# A nanobody against a DUF952 protein from Evansella

A tryptophan on a helix is the landmark of this binding site, which belongs to a DUF952 domain-containing protein from Evansella. Around its broad indole ring lie leucines, valines and several charged side chains. The binder is a nanobody, numbered here sequentially along its chain. All structures and binding outcomes below come from computation, not measurement.

The target, possibly a single domain of the protein: MIYHILTAEEWEAALKEEQYWPESVDEEGYIHCFTDQQLKTADGSAYPPGKELVLLKIDSAKLDNLVIFEDLNESGTMYPHVYGYLNLDAVVSVTQIANNDTADLTKYIREA

The starting nanobody: EVQLVESGGGLVQAGGSLRLSCVASGITLSNRGLAWYRQPPGNERDWVATILLDQTAYADSVKGRFTVSRDNAKNTLYLQMNSLEPEDTATYYCWDHSHKIWGQGTLVTVSS

Modelled complex:
């Protein structure tokens, strides 16, 4: 399972369009995702202040597009990148995140 | 064979309510993306509402008046339509994105 964080506005647009195609796909070629371990250390400052956020749990085996684990920013860890749009069929769960504290994202990870 | 069958349409006065049903046969309704569309007479098919997992989204013209829901035990998608207006007159279709199938449609006529 891999995870992605987006705004509630972006998620509503994805539901209407029946796919998720963020600007990062056009600009960088991929969607930045996280493993469950990487959610424990996710940096909340990367997200727009005051916007409602949504956490997607994604079954990478159901994705239409390739997932590559890579460290393009030389951060010291490999991140899963989806090279193309995210088909909504691959979304397993959708969780609302309060954007006032992102340091506690582990509470949104369900045990298997 | 796989089919979606809409029902619950009919003639109703403005301000009234109707509940549309879409029953699937030959498949279990997907929890990935089910939608209602409508086609007003002489116009194109327009998006109305989507349900995916526990998430819903609505066209601006129906927000607050229409509610989409799903009953997995009955294999049925619903559209509750309240405060109906003459502009809501259309043939309503259900759409299952995962299986790429449309229902046959149910006509809703709202008289002034």
């Amino acid at each position: 399972m891999i995870y992605h964080i987006l705004t509630a506005e972006e998620w509503e647009a994805a539901l209407k369009e029946e796919q998720y195609w963020p600007e990062s796909v056009d600009e960088e070629g991929y969607i930045h995702c996280f493993t469950d371990q990487q959610l424990k250390t996710a940096d909340g400052s990367a997200y727009p202040p005051g916007k409602e956020l949504v956490l997607l749990k994604i079954d990478s085996a159901k994705l239409d597009n390739l997932v590559i684990f890579e460290d393009l920013n030389e951060s010291g860890t490999m991140y899963p990148h989806v090279y193309g749009y995210l088909n909504l069929d691959a979304v397993v769960s959708v969780t609302q995140i309060a954007n006032n504290d992102t340091a506690d994202l582990t509470k949104y990870i369900r045990e298997a | 064979e796989v089919q979606l069958v809409e029902s619950g349409g009919g003639l109703v006065q403005a301000g009234g309510s109707l509940r549309l049903s879409c029953v699937a046969s030959g498949i279990t309704l997907s929890n990935r993306g089910l939608a209602w569309y409508r086609q007003p007479p002489g116009n194109e098919r327009d998006w109305v509402a989507t349900i995916l997992l526990d998430q819903t989204a609505y066209a601006d013209s129906v927000k607050g008046r229409f509610t989409v829901s799903r009953d997995n035990a009955k294999n049925t998608l619903y559209l509750q339509m309240n405060s109906l207006e003459p502009e809501d007159t259309a043939t309503y279709y259900c759409w299952d994105h995962s299986h790429k199938i449309w229902g046959q449609g149910t006509l809703v006529t709202v008289s002034s």

In the starting model, the binder's CDR2 covers the tryptophan, W11, and its neighbors on the target: L15 and L88 in helices, V91 in a loop, and V92, S93 and V94 on a strand. The binder's Y37, W95 and H97 hydrogen-bond to the target's E18. From the framework, W47 rests on the target's K16, and K63 forms a salt bridge with the target's E12.

Each trial mutates the parent, meaning the best design so far, and is compared with it.

## CDR1 and CDR3 beside D89 and E18

Trial 1 combines R32P in CDR1 with H97K in CDR3. R32 has no steady contact with the target, while H97 lies against the target's E18 and hydrogen-bonds to it. The pair is predicted to boost binding and becomes the parent. P32 touches the target's D89, and K97 lies along E18, bonding to its backbone. A positive lysine plausibly suits this acidic spot, but the effects of the two mutations cannot be separated.

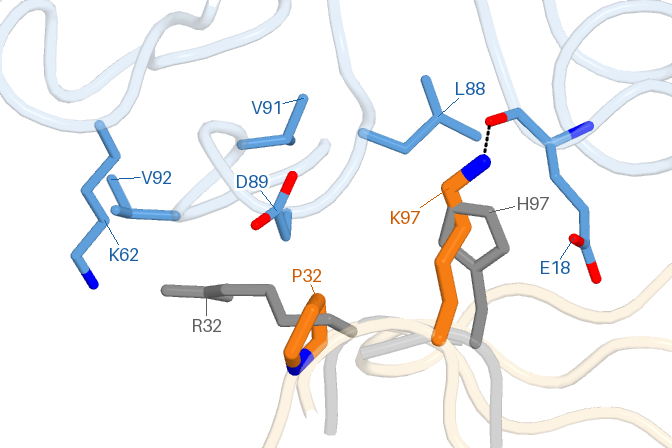
H97K and R32P near the target's E18 and D89, with old side chains in gray, new ones in orange and target residues in blue. Each close-up shows one of several predicted models, with close polar atoms joined by dashes; only those that persist from model to model count as bonds in the text.

## CDR2 against W11 and L15

Trial 2 makes Q55Y, replacing a glutamine that hydrogen-bonds to the target's W11 and touches both W11 and V94. Predicted affinity is far lower, and the parent stands. The model cannot place the variant reliably, so its contacts offer no explanation. Perhaps the larger ring fits poorly with the rest of CDR2 as it stands.

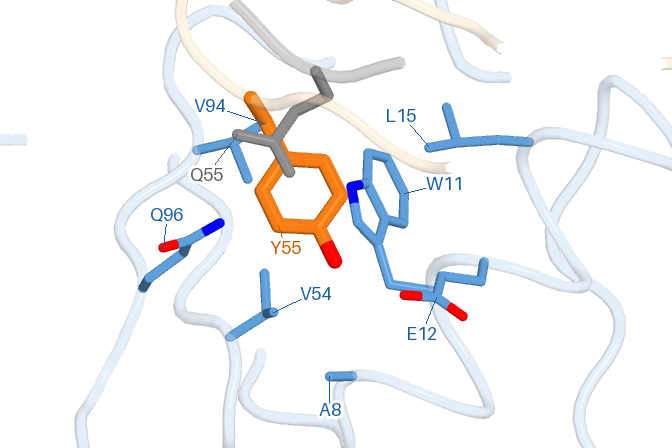
Q55Y with the target's W11, E12, L15 and V94.

Trial 3 pairs L52I with K97Y. The binder's L52 nestles against the target's W11, L15 and L88, while K97 attends E18. Computed binding goes down sharply, no trustworthy pose emerges, and neither mutation is kept. Isoleucine branches closer to the backbone than leucine, and tyrosine gives up the positive charge; either could be responsible.

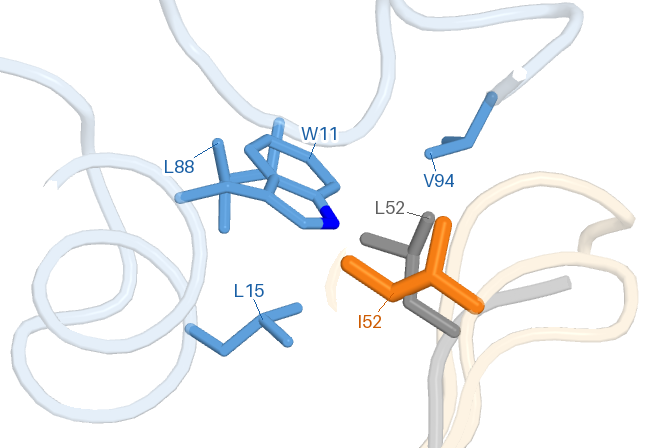
L52I with the target's W11, L15, L88 and V94.

In trial 4, P32Y replaces the proline touching the target's D89, and L52T replaces the leucine on W11, L15 and L88. The calculation strongly disfavors the pair, which is dropped. The variant's placement is uncertain. Threonine is probably too short and polar for this hydrophobic patch, though the tyrosine may share the blame.

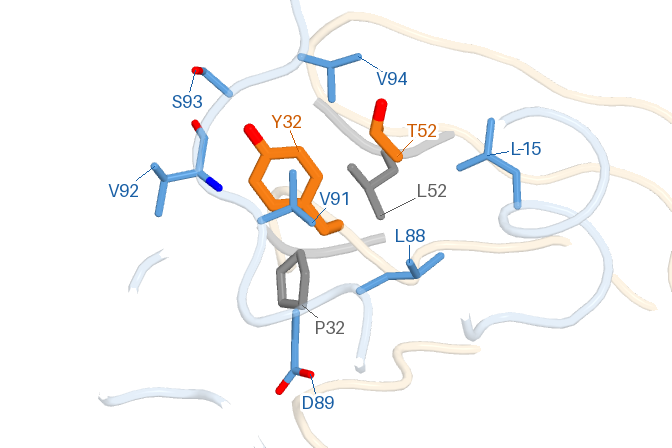
P32Y and L52T laid onto the parent's pose, near the target's L15, L88 and D89.

Trial 5 introduces L52F and Q55Y together, changing both the leucine on the target's W11, L15 and L88 and the glutamine on W11 and V94. The modelled interface improves, and this variant is the new parent. F52 keeps the leucine's partners and reaches the target's V91 and V94. Y55 spreads across the target's W11, E12, L15, V54, V94 and Q96, and hydrogen-bonds to E12.

The surroundings adjust too. The binder's K97 gains a salt bridge with E18, and its W95 settles against the same glutamate. Its A57 shifts from L15 to E12, its T50 loses a hydrogen bond to the L15 backbone, and its L53 leaves V91. Since this variant differs from trial 2 only by L52F, the phenylalanine appears to make the tyrosine usable, perhaps by changing how the loop sits.

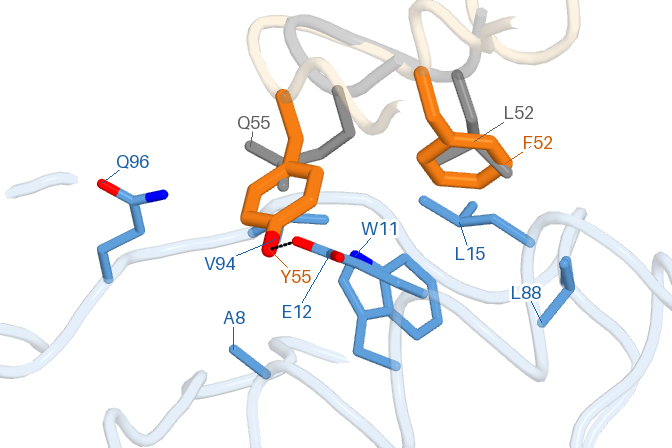
Q55Y and L52F with the target's W11, E12, L15, L88 and V94.

Trial 6, F52Y, adds a hydroxyl to the ring that contacts the target's W11, L15, L88, V91 and V94. The mutation is predicted to diminish binding greatly and is discarded. No dependable pose is found, but a likely reason is that the hydroxyl would be buried among nonpolar groups with little room and no good partner.

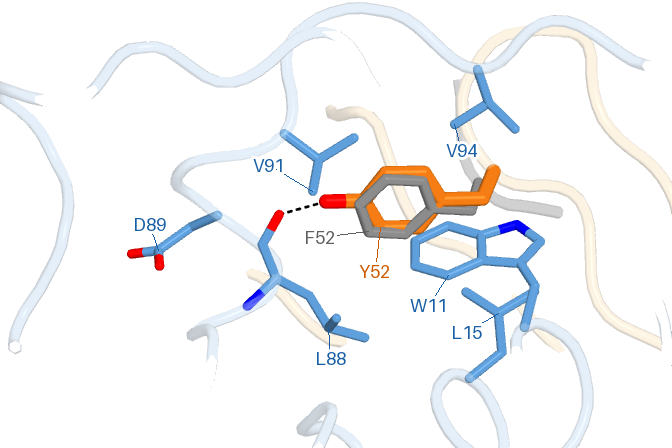
F52Y with the target's W11, L15, L88, V91 and V94.

Trial 7 exchanges the same ring in the same hydrophobic hollow for a flexible chain, F52M. Computed binding drops steeply, so F52 stays. The model settles on no clear arrangement. Methionine is nonpolar too, which suggests that the patch also needs the breadth and rigidity of a ring.

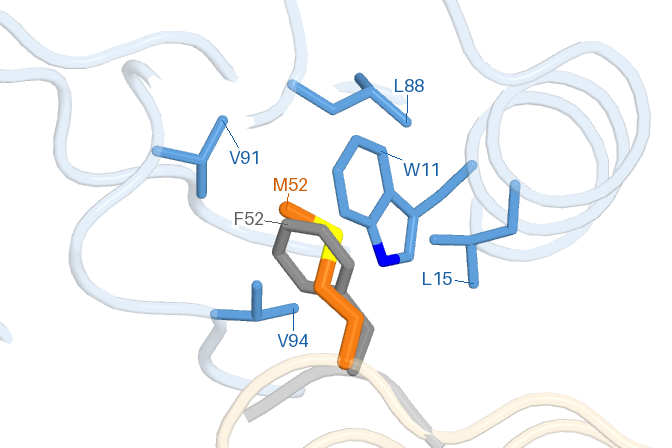
F52M with the target's W11, L15, L88, V91 and V94.

## The acidic flanks and the hollow between them

Trial 8 makes A57L and K97H. The binder's A57 touches the target's E12, and K97 holds E18 through a salt bridge and a backbone hydrogen bond. The modelled interface deteriorates severely, and the parent is retained. L57 still touches E12 and H97 hydrogen-bonds to E18, but the salt bridge is gone and the binder's W95 no longer presses on E18. Lost charge pairing, extra bulk at position 57, or both may account for the result.

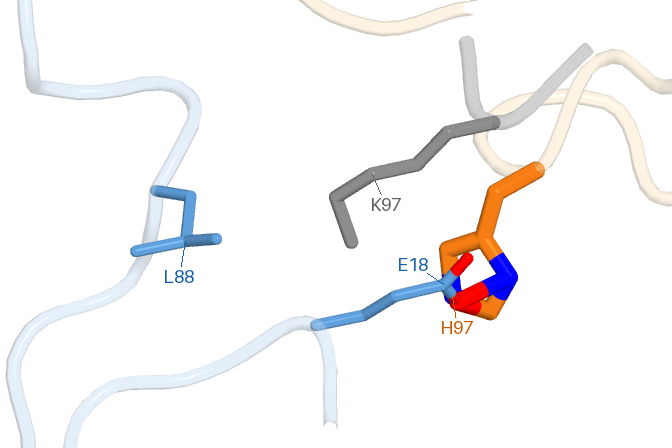
K97H with the target's E18 and L88.

Trial 9 combines F52L with K97Y, replacing the ring in the hollow beside the target's W11 and the lysine paired with E18. Predicted affinity is much lower, and both mutations are rejected. L52 reaches only W11, while Y97 lies on E18 and L88 without a salt bridge. The binder seems to shift: its Y37 picks up the target's L15 backbone, K16 and E18, while its Y55 loses E12 and its L53 loses S93. The new framework contacts apparently cannot compensate for a poorly filled hollow and a missing charge.

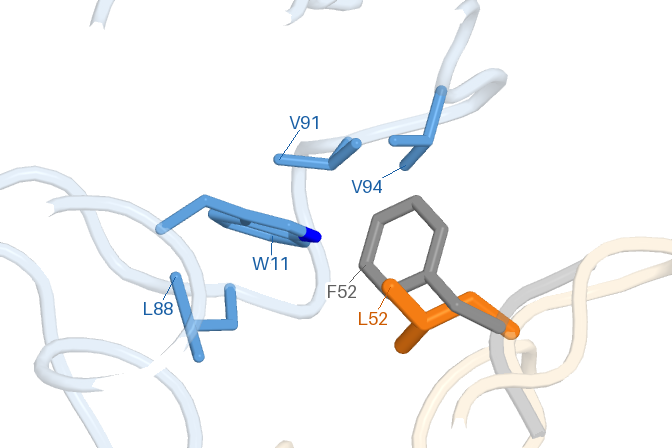
F52L with the target's W11, L88, V91 and V94, showing the old binder laid onto the new pose.

Trial 10, P32R, restores the original CDR1 residue in place of a proline that by now has no steady target contact. The calculation favors the mutation, and it is carried forward. R32 lies against the target's D89 and hydrogen-bonds to the backbone of V91, which seems to outweigh the like charge of the target's nearby K62. Arginine made no steady contact here in the starting design, so its value probably depends on the rest of the interface.

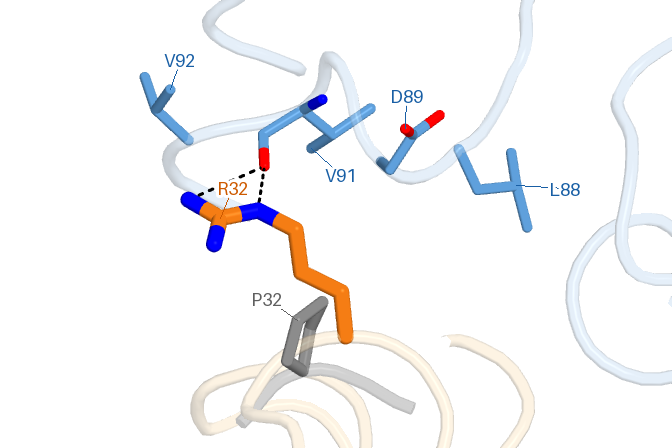
P32R with the target's L88, D89, V91 and V92.

## The CDR1 and CDR2 backbones

Trial 11 puts two prolines into CDR2 with T50P and F52P. In the parent, T50 touches the target's L15 and F52 fills the hollow beside W11. Computed binding falls a long way, the pose becomes uncertain, and the parent is unchanged. Prolines restrict the backbone and remove its hydrogen-bond donors, so they may distort the loop, besides costing it the aromatic ring.

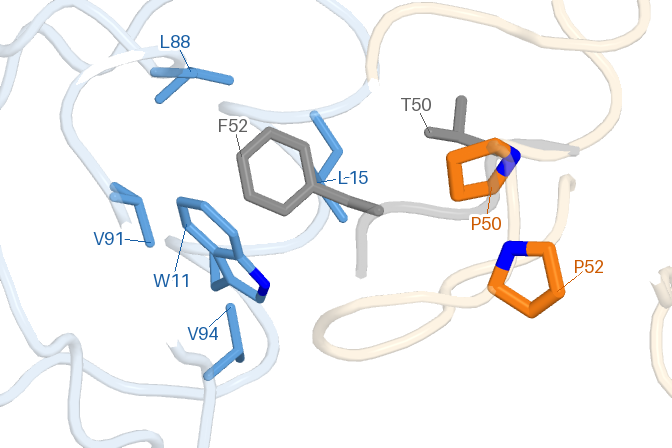
F52P and T50P laid onto the parent's pose, near the target's W11, L15 and L88.

Trial 12 makes S30G at a CDR1 serine with no steady contact to the target. Predicted affinity is higher, and G30 joins the parent. The glycine makes no steady contact either, so contacts do not explain the gain. Its backbone freedom might help the loop adopt a suitable shape.

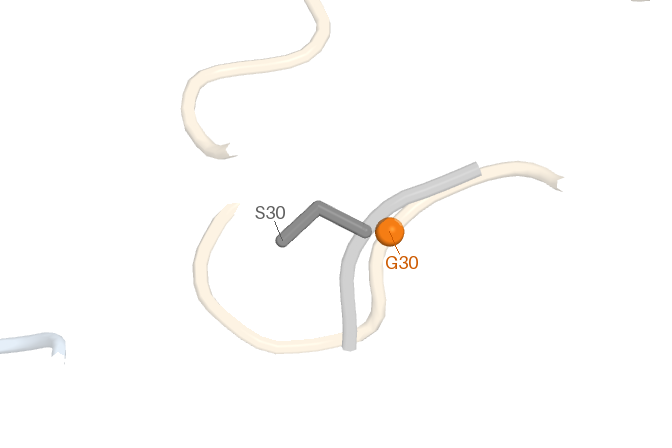
S30G, with no target residue close enough to be drawn.

## CDR2 side chains facing W11 and E12

Trial 13 is F52I, at the ring lying among the target's W11, L15, L88, V91 and V94. The mutation is heavily disfavored by the calculation and is set aside. With no reliable pose, the reason must be inferred: a compact, branched side chain probably cannot span the hollow as phenylalanine does.

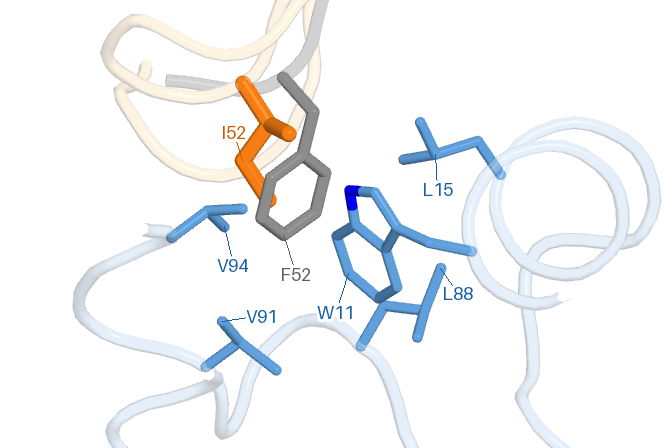
F52I with the target's W11, L15, L88, V91 and V94.

Trial 14 pairs R32H with Y55Q. R32 contacts the target's D89 and the V91 backbone, while Y55 covers W11, E12, L15, V94 and Q96 and hydrogen-bonds to E12. Computed binding goes down, and the parent keeps its place. H32 preserves the arginine's contacts, but Q55 touches only V94, and the binder's A57 slides from E12 back to L15. The shrunken footprint at position 55 is the likelier cause, although neither mutation is tested alone on this parent.

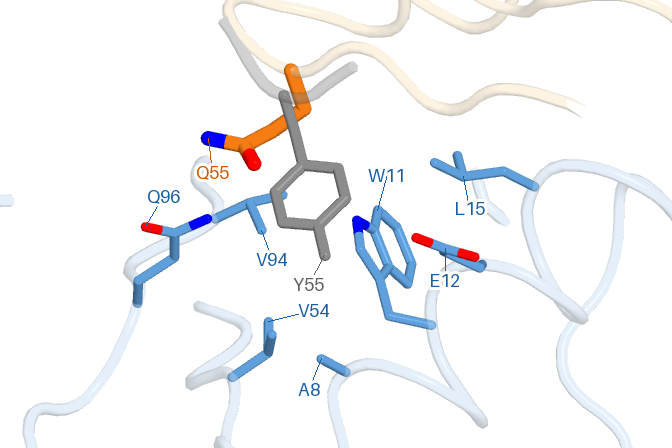
Y55Q with the target's W11, E12, L15, V94 and Q96.

Trial 15, A57R, puts a long positive side chain where alanine touches the target's E12. This is predicted to diminish binding drastically, and A57 remains. The variant cannot be docked with confidence. Despite the complementary charge, arginine may be too large for a spot where the binder's Y55 and K63 already engage E12.

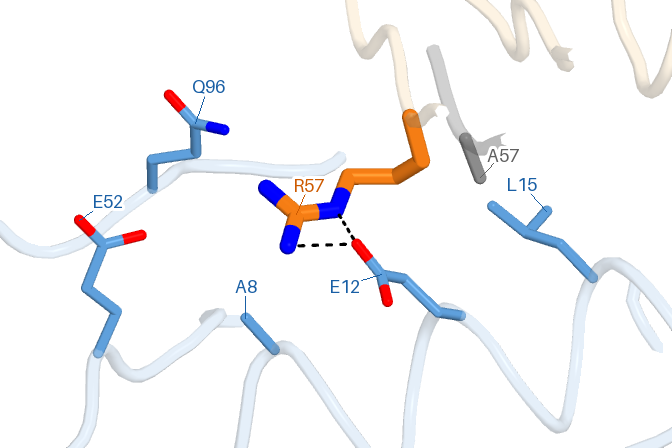
A57R with the target's A8, E12, L15, E52 and Q96.

Trial 16 makes Y55V and K97H, replacing the tyrosine spread over the target's W11 and E12 and the lysine salt-bridged to E18. The modelled interface deteriorates badly, leaving no credible pose, and neither mutation is adopted. Valine lacks the ring and hydroxyl, and histidine is mostly uncharged at neutral pH, so both sites probably suffer.

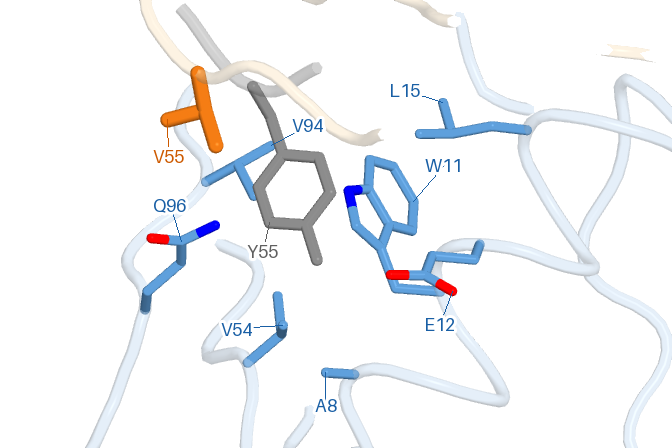
Y55V with the target's W11, E12, L15, V94 and Q96.

## What the target asks of a binder

The best design is the one from trial 12, which differs from the start by S30G, L52F, Q55Y and H97K. Its interface is modelled with confidence, and its predicted binding is far better than that of the starting nanobody.

Its sequence: EVQLVESGGGLVQAGGSLRLSCVASGITLGNRGLAWYRQPPGNERDWVATIFLDYTAYADSVKGRFTVSRDNAKNTLYLQMNSLEPEDTATYYCWDKSHKIWGQGTLVTVSS

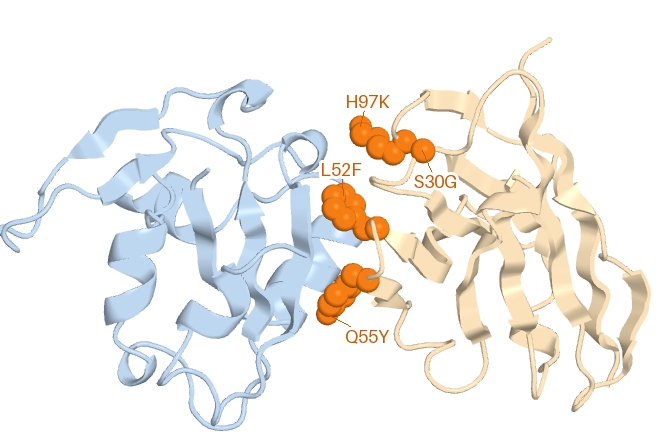
The final complex, with the target in pale blue, the binder in pale orange and the side chains that differ from the start as orange spheres.

The predictions favor two cooperating aromatic residues in CDR2. Binder position 52 calls for phenylalanine, a flat nonpolar ring among the target's W11, L15, L88, V91 and V94. With that ring in place, position 55 suits tyrosine, which covers W11 and hydrogen-bonds to E12.

Around this core, the favored design sets positive side chains beside acidic ones: K97 at the target's E18, K63 at E12 and R32 at D89. The binder's W95 on E18, W47 on K16 and L53 on V92 and S93 complete the interface, though they, like K63, are never varied. Alanine at 57 and glycine at 30 are preferred to the alternatives tried.

The calculations argue against a hydroxyl or a non-aromatic side chain at 52 once Y55 is present, and against arginine at 57. On the less direct evidence of paired mutations, they also discourage prolines at 50 and 52, a smaller side chain at 55, and giving up the positive charge at 97.